# Design review: a minibinder for a MarR family transcriptional regulator

The target is a transcriptional regulator of the MarR family.

Target sequence: MSATTPETPTKLQLMELLAAIGTAQWRDFAAAAAHHGLTSTQAKVLAQLNSPLPMRALATLLVCDASNVTGIIDRLEARSLVRREPDPADRRVKNVVATDEGRDVIRRVREEMQATSGALDTLDAEESATLHTLLARLRPGMEKNA

Starting binder sequence: MDKKLKKFLDYLESLYVKNGGKVSEKTFEHFFIGFLNYHSFDEDDLPELKKEFRKFLDDLFSR

Predicted structure:
Amino acid sequence: MSATTPETPTKLQLMELLAAIGTAQWRDFAAAAAHHGLTSTQAKVLAQLNSPLPMRALATLLVCDASNVTGIIDRLEARSLVRREPDPADRRVKNVVATDEGRDVIRRVREEMQATSGALDTLDAEESATLHTLLARLRPGMEKNA
Amino acid sequence: MDKKLKKFLDYLESLYVKNGGKVSEKTFEHFFIGFLNYHSFDEDDLPELKKEFRKFLDDLFSR
Repeated sequence: MSATTPETPTKLQLMELLAAIGTAQWRDFAAAAAHHGLTSTQAKVLAQLNSPLPMRALATLLVCDASNVTGIIDRLEARSLVRREPDPADRRVKNVVATDEGRDVIRRVREEMQATSGALDTLDAEESATLHTLLARLRPGMEKNA
Repeated sequence: MDKKLKKFLDYLESLYVKNGGKVSEKTFEHFFIGFLNYHSFDEDDLPELKKEFRKFLDDLFSR
């Protein structure tokens, strides 16, 4: 038993809002990254390195070709923001690890993002919990491989 | 043309047709930004991707 309303948004209308919000967030992230001398892609990689990850896992998480990941990692390594280490369980696997400097710079980028993200402050606790539940439900379908 | 870009543009064209042309150019620009962010393209590739996307938009919305 559902109330019918003429204002029920279409799938396209929801897609438009998600894209616009995502664009705004991405621009804020890119601006914060640039303040700390990083391209947005370099910052995205650092953001994934809370723990060591093999190159193939990064390619999957970033949804990009392995050769593209290698180039990004090479540039970060040249800046001493990451390093490569053998995996303890299989020494043929190389893990990418954020250095202390790499962890510090991405922490500062995240702090700047949060300081400038006022739009989420318009939601009360119940609205935030509902939005989180809805976004978490949508995320797996939107992260499918290309 | 980049293979991922071609697949994305084909999808946009199908969406345009399915909705009777009632999708704004601005909306497709937002979708393109999401596409770029989703795939984590090398920054050196971005100018050519943007140029190809602009050409696609001009061709599609000039009809």

All structures here are generated by a model, and every effect on binding is predicted from those structures rather than measured.

## 1. I33V/N37E/E43V

The first variant mutates I33 and N37 in the binder's second helix and E43 in its third. The model cannot place the starting design reliably on the target, so these residues have no assignable partners. The variant ranks lower and is dropped. Its placement is also uncertain, leaving no contacts to explain the result, and none of the three mutations can be singled out.

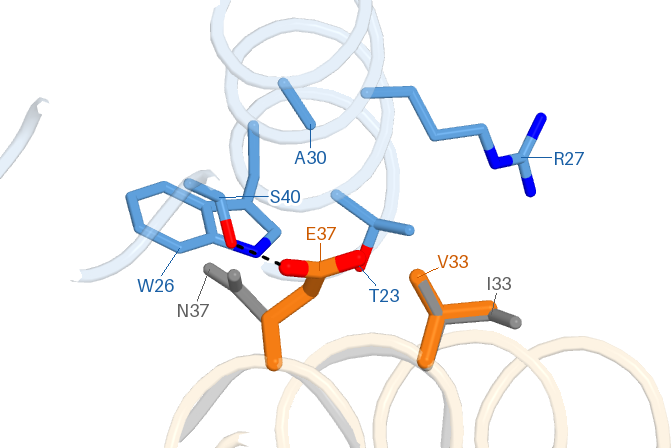
N37E and I33V near target T23, W26 and R27, with the old binder overlaid on the new pose, old side chains in gray, new ones in orange and target residues in blue. In every panel, a dashed line is a polar contact in that particular model; the text goes by what most predictions agree on, which may be fewer bonds.

## 2. Y38V

Y38V replaces a large aromatic side chain in helix 2 of the starting design, where its contacts are unknown, with a small branched one. By the model, this variant is less likely to bind, and Y38 stays. There is still no dependable binding mode. Valine's modest helix propensity could play a part, but no contact evidence supports a cause.

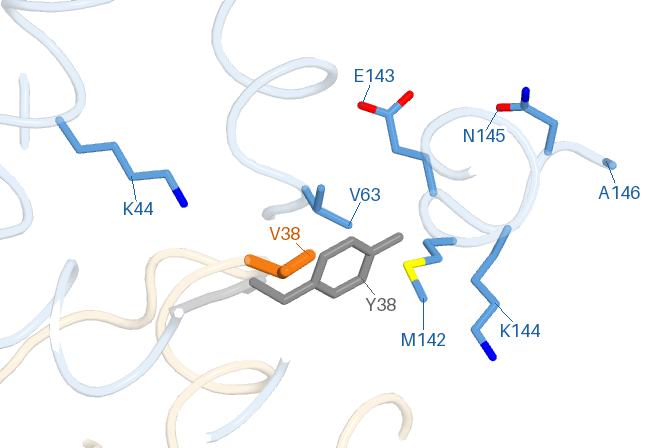
Y38V with target K44, V63 and the stretch from M142 to A146.

## 3. T27S

T27S removes a methyl group from a helix 2 side chain while keeping its hydroxyl. The parent is still the starting design, so T27 has no established partner. The variant ranks higher and becomes the parent.

The binder now has a defined position, with S27 resting against target E16 and hydrogen-bonding to it. A hydroxyl is a good donor for a carboxylate, and serine may present it more easily than threonine, whose branch restricts it in a helix.

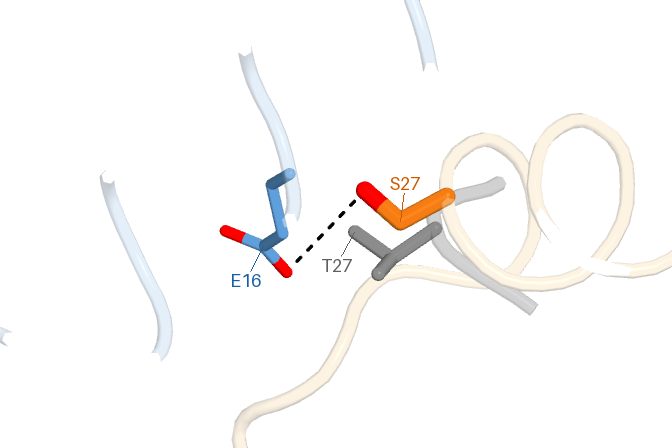
T27S beside target E16.

## 4. F31I

Binder F31, one turn along helix 2 from S27, lies against target M15, E16 and A19. F31I keeps the position hydrophobic but removes the ring. The variant ranks far lower, so F31 is retained. With isoleucine, the model no longer settles on a binding mode. The broad ring probably covers this patch of target helix in a way that a shorter, branched side chain cannot.

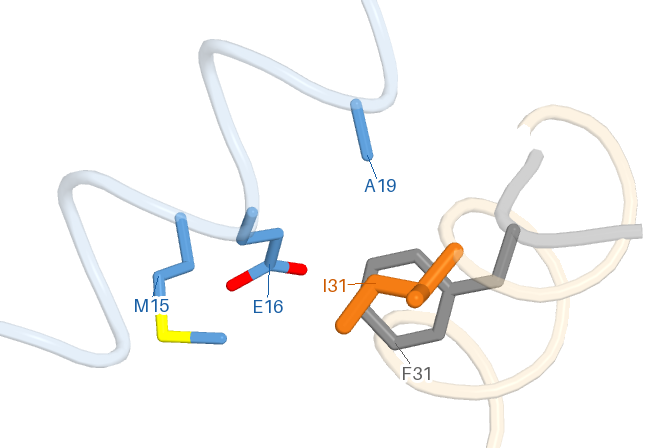
F31I with target M15, E16 and A19.

## 5. S40T

S40T adds a methyl group in the binder loop between helices 2 and 3. In the parent, this serine hydrogen-bonds to target K44 and the backbone of L62, and touches L62 and C64. The model finds the variant more likely to bind, and S40T is carried forward.

T40 keeps those interactions and adds backbone-to-backbone hydrogen bonds with target L62 and V63. Nearby, the binder's H39 backbone gains a bond to target K44 as N37 loses one, and binder E43 takes over from the F41 backbone in bonding to target T41. Threonine's branch may hold the loop in a shape that pairs well with the target's own loop.

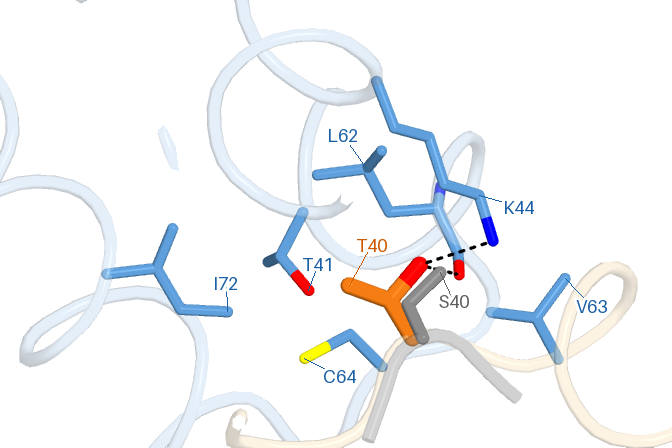
S40T among target T41, K44, L62, V63 and C64.

## 6. T40Q

T40Q puts a longer polar side chain in place of the threonine that engages target K44 and L62 through C64. This variant is far less likely to bind, by the model, and is set aside. No reliable placement remains. Glutamine can form hydrogen bonds, but its amide probably sits too far from the backbone for a site that accepts the short hydroxyl side chains of serine and threonine.

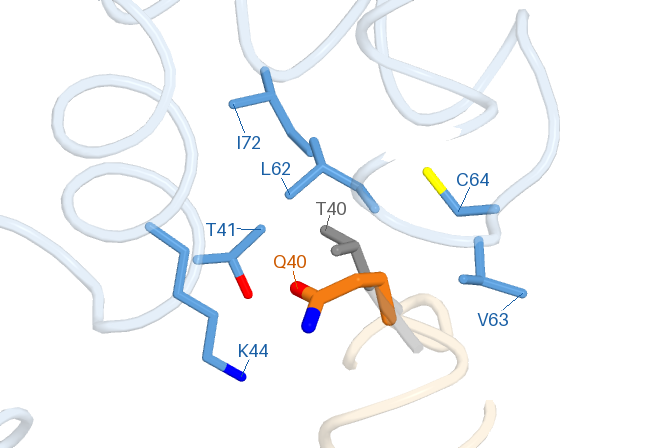
T40Q with target K44, L62, V63, C64 and I72.

## 7. E43D

E43D shortens an acidic side chain in binder helix 3 by one methylene. E43 touches and hydrogen-bonds to target T39 and T41, also reaching the T41 backbone. The mutation lifts the ranking and joins the parent.

D43 still bonds to both threonines, though it gives up the close packing against target T41 and the bond to its backbone. The binder's F41 backbone regains its bond to T41. A shorter carboxylate may satisfy the two hydroxyls while letting the neighboring loop sit more comfortably.

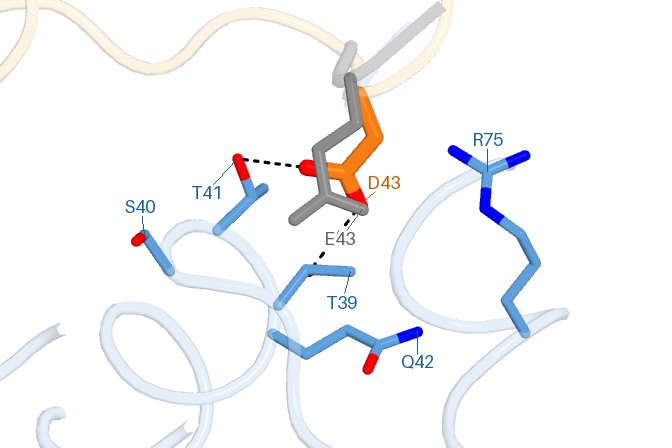
E43D near target T39, T41 and Q42.

## 8. H30D/I33V/F41Y

This variant combines H30D and I33V in helix 2 with F41Y in the following loop. Binder H30 lies against target A19, A20 and T23, bonding to T23 through its backbone. I33 touches target T23 and W26, and the F41 backbone bonds to target T41. Together the mutations rank higher, and all three are kept.

D30 remains against the alanines and now hydrogen-bonds to T23 through its side chain, while V33 and Y41 preserve the earlier contacts. The aspartate bond is a plausible contributor, but the gain cannot be assigned to any one mutation.

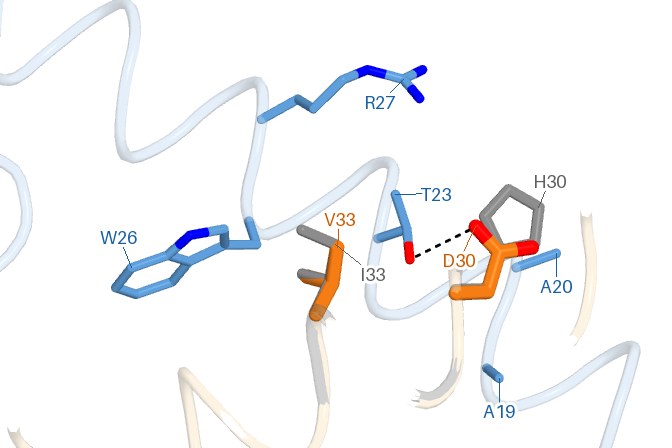
H30D and I33V with target A19, A20, T23 and W26.

## 9. D43G

D43G removes the binder carboxylate that bonds to target T39 and T41. The model rates the variant less likely to bind, and D43 stays. Glycine makes no lasting contact with the target, and a salt bridge between binder K4 and target D65 also disappears. Losing the bonds to the threonines is the likely cost, perhaps compounded by glycine loosening helix 3.

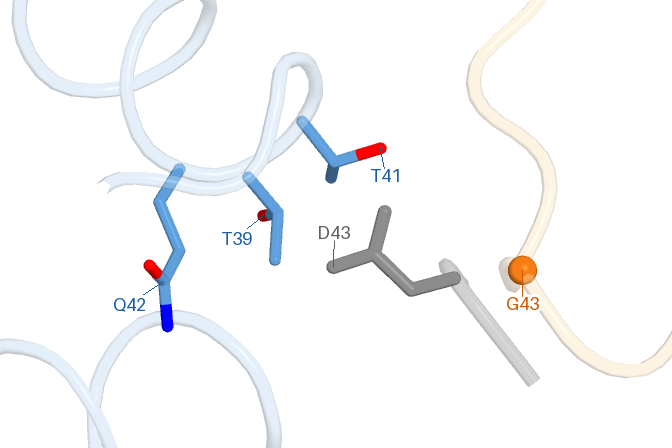
D43G with target T39, T41 and Q42.

## 10. D42A

Binder D42, in the loop just before helix 3, forms a salt bridge with target R75, and D42A removes its charge. The ranking is essentially unchanged, so the parent keeps D42. Alanine loses the bridge and only grazes target N68 and I72. The ion pair seems to add little, possibly because its attraction is offset by the cost of drawing both charges away from water.

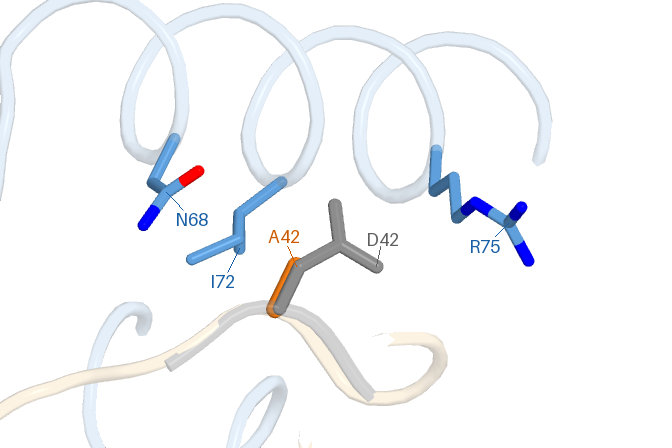
D42A near target N68, I72 and R75.

## 11. Y41I

Y41I exchanges an aromatic residue in the binder loop for a branched aliphatic one. Y41's only steady link to the target is a hydrogen bond from its backbone to T41. The variant ranks below the parent and is discarded.

I41 keeps that bond, but binder T40 loses its backbone pairing with target V63, and binder K4 loses its bridge to target D65. The side chain may therefore act indirectly, by influencing the loop's shape.

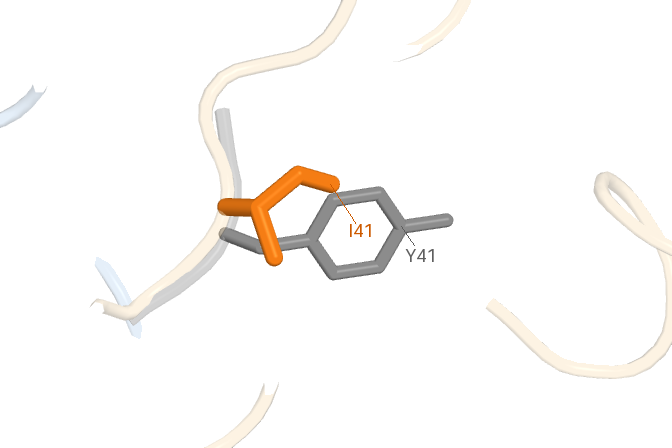
Y41I, with no target residue close enough to be drawn.

## 12. Y41L

Y41L replaces the same tyrosine, bonded through its backbone to target T41, with a side chain that branches farther out than isoleucine. Binding is less likely, by the model, and Y41 remains. The backbone bond survives, so the contacts do not explain the drop. Since both aliphatic replacements rank lower, an aromatic ring may help support the binder's own structure here.

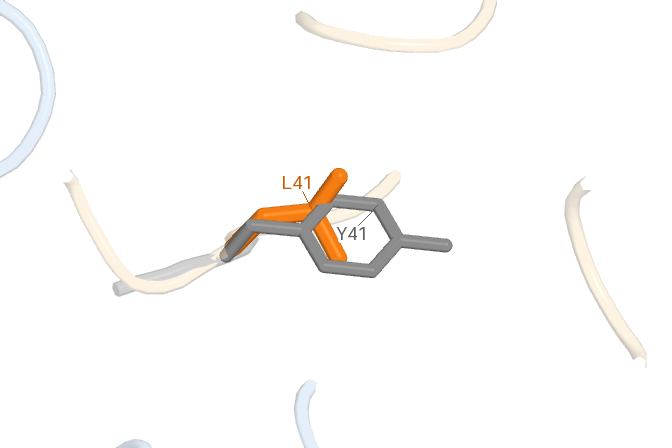
Y41L, shown without target residues because none lies near enough.

## 13. T40G

T40G strips the side chain from the binder loop residue that bonds to target K44, L62 and V63 and nestles against L62 and C64. The ranking falls sharply, and T40 is retained.

G40 only brushes target T41, L62 and I72. Binder H39 loses its bond to target K44 and D43 its bond to target T41, while the D30 backbone gains one to target T23. Glycine could in principle keep the backbone pairing, so its loss suggests that the threonine side chain organizes this whole stretch.

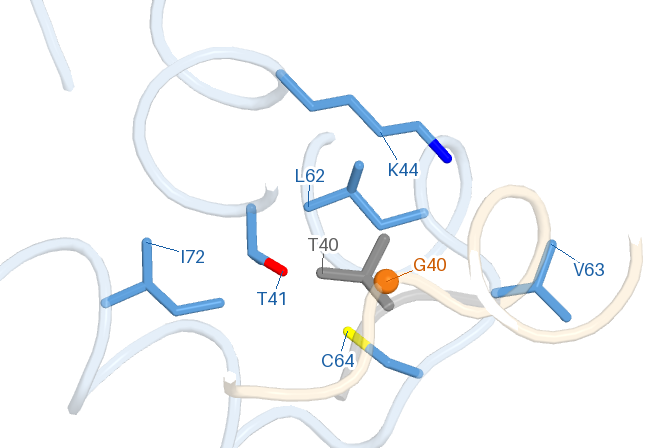
T40G among target T41, K44, L62, V63 and I72.

## 14. F28L

F28L puts a smaller hydrophobic residue at a helix 2 position that has no persistent contact with the target. The variant is more likely to bind, by the model, and becomes the parent.

L28 makes no lasting target contact either. Elsewhere, L15 in binder helix 1 comes to rest against target M15, and the bridge from binder K4 to target D65 is lost. The benefit is probably indirect, with leucine altering how the binder's helices fit together.

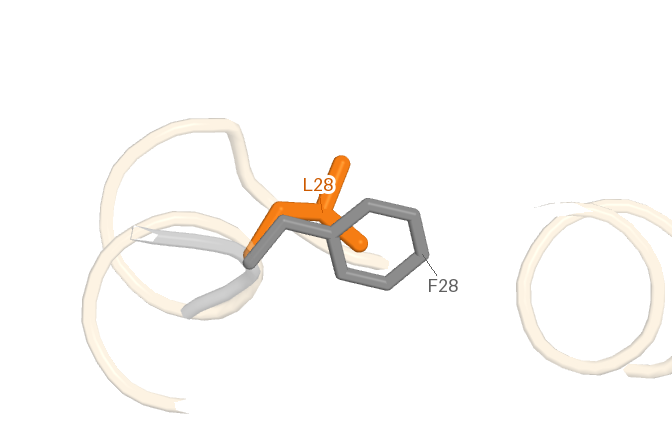
F28L, with no target residue within drawing distance.

## 15. D30T

D30T places a neutral, branched side chain in helix 2, where the aspartate touches target A19 and A20 and hydrogen-bonds to T23. This variant ranks far below the parent, which keeps D30.

T30 retains only the contact with A19, and binder V33 parts from target W26. Other contacts appear without compensating: binder K4 with target D65, Y38 with target A146, and H39 with target V63. Both histidine and aspartate at this position engage T23, so threonine may unseat helix 2 by failing to hold that link.

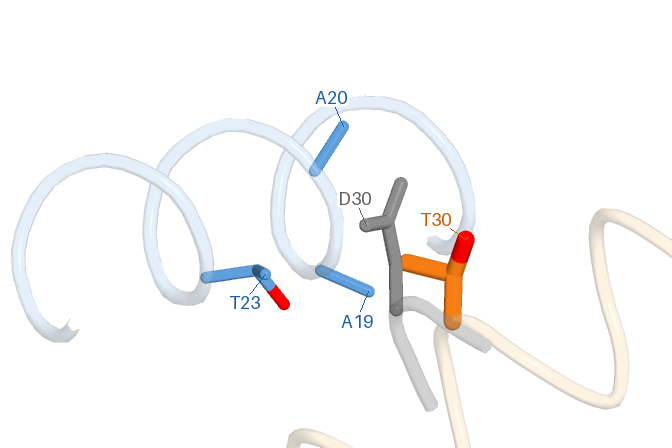
D30T beside target A19, A20 and T23.

## 16. N37E

N37E, made alone this time, adds length and a negative charge near the end of helix 2. Binder N37 leans on target W26 and bonds through its backbone to target K44. The model finds the variant about as likely to bind as the parent, and it is not adopted.

E37 keeps both interactions, while binder K4 bridges to target D65 and Y38 touches target A146. The tolerance probably arises because either side chain can lie against the tryptophan, and the hydrogen bond needs only the backbone.

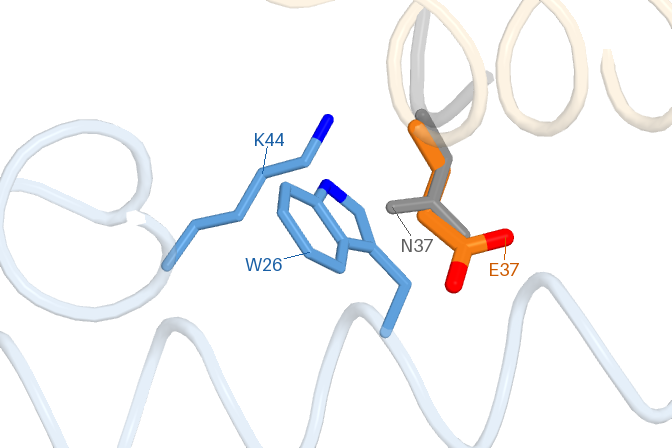
N37E with target W26 and K44.

## 17. L46I

L46I moves the branch point of a hydrophobic side chain in binder helix 3 that only skims target T41. The variant ranks about level with the parent, and L46 stays. I46 makes the same marginal contact, and the bridge from binder K4 to target D65 reappears. This position probably lies too near the edge of the interface for so conservative a change to matter.

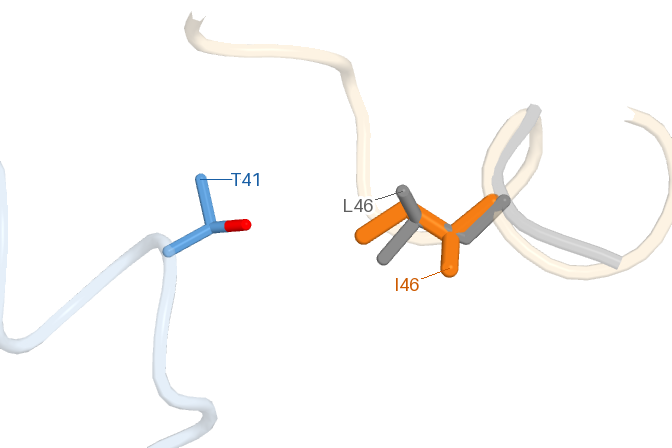
L46I near target T41.

## The best design

The best design is variant 14, which carries T27S/F28L/H30D/I33V/S40T/F41Y/E43D. It ranks far higher than the starting design, and the model is confident of its interface.

Final binder sequence: MDKKLKKFLDYLESLYVKNGGKVSEKSLEDFFVGFLNYHTYDDDDLPELKKEFRKFLDDLFSR

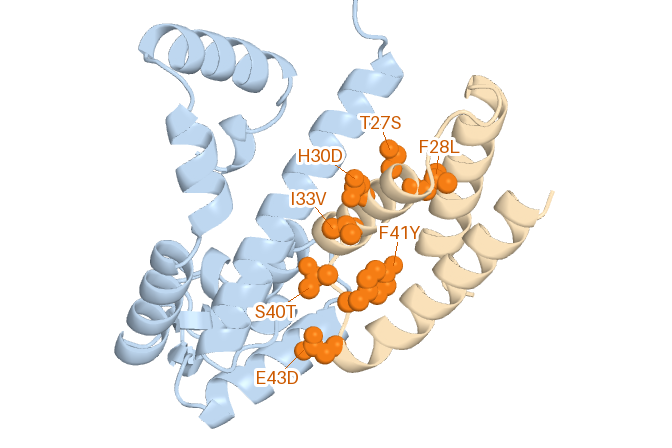
The whole final complex, with the target in pale blue, the binder in pale orange and side chains that differ from the start as orange spheres.

## What this target wants from a binder

The predictions favor a binder helix laid along the target surface from M15 to W26. On that helix, they prefer serine at 27 to bond with target E16, phenylalanine at 31 to cover M15, E16 and A19, and aspartate at 30 to bond with T23. Binder V33 and N37 meet target W26, with glutamate also tolerated at 37. At the other end, binder L15 touches target M15, and N19 and V23 touch target L12. Leucine is favored over phenylalanine at binder position 28, apparently for its effect within the fold.

The second favored feature is a hydrogen-bonded loop. Threonine at binder position 40 links target K44 with the L62 to C64 segment, and aspartate at 43 engages target T39 and T41. Between them, binder position 41 does better with tyrosine than with leucine or isoleucine, although it meets the target through its backbone.

The predictions argue most strongly against isoleucine at binder position 31, threonine at 30, and glutamine or glycine at 40, and they also disfavor glycine at 43. Salt bridges to target R75 and D65 appear dispensable. The model's preference is for short polar side chains placed close to their partners, together with aromatic cover over the target helix.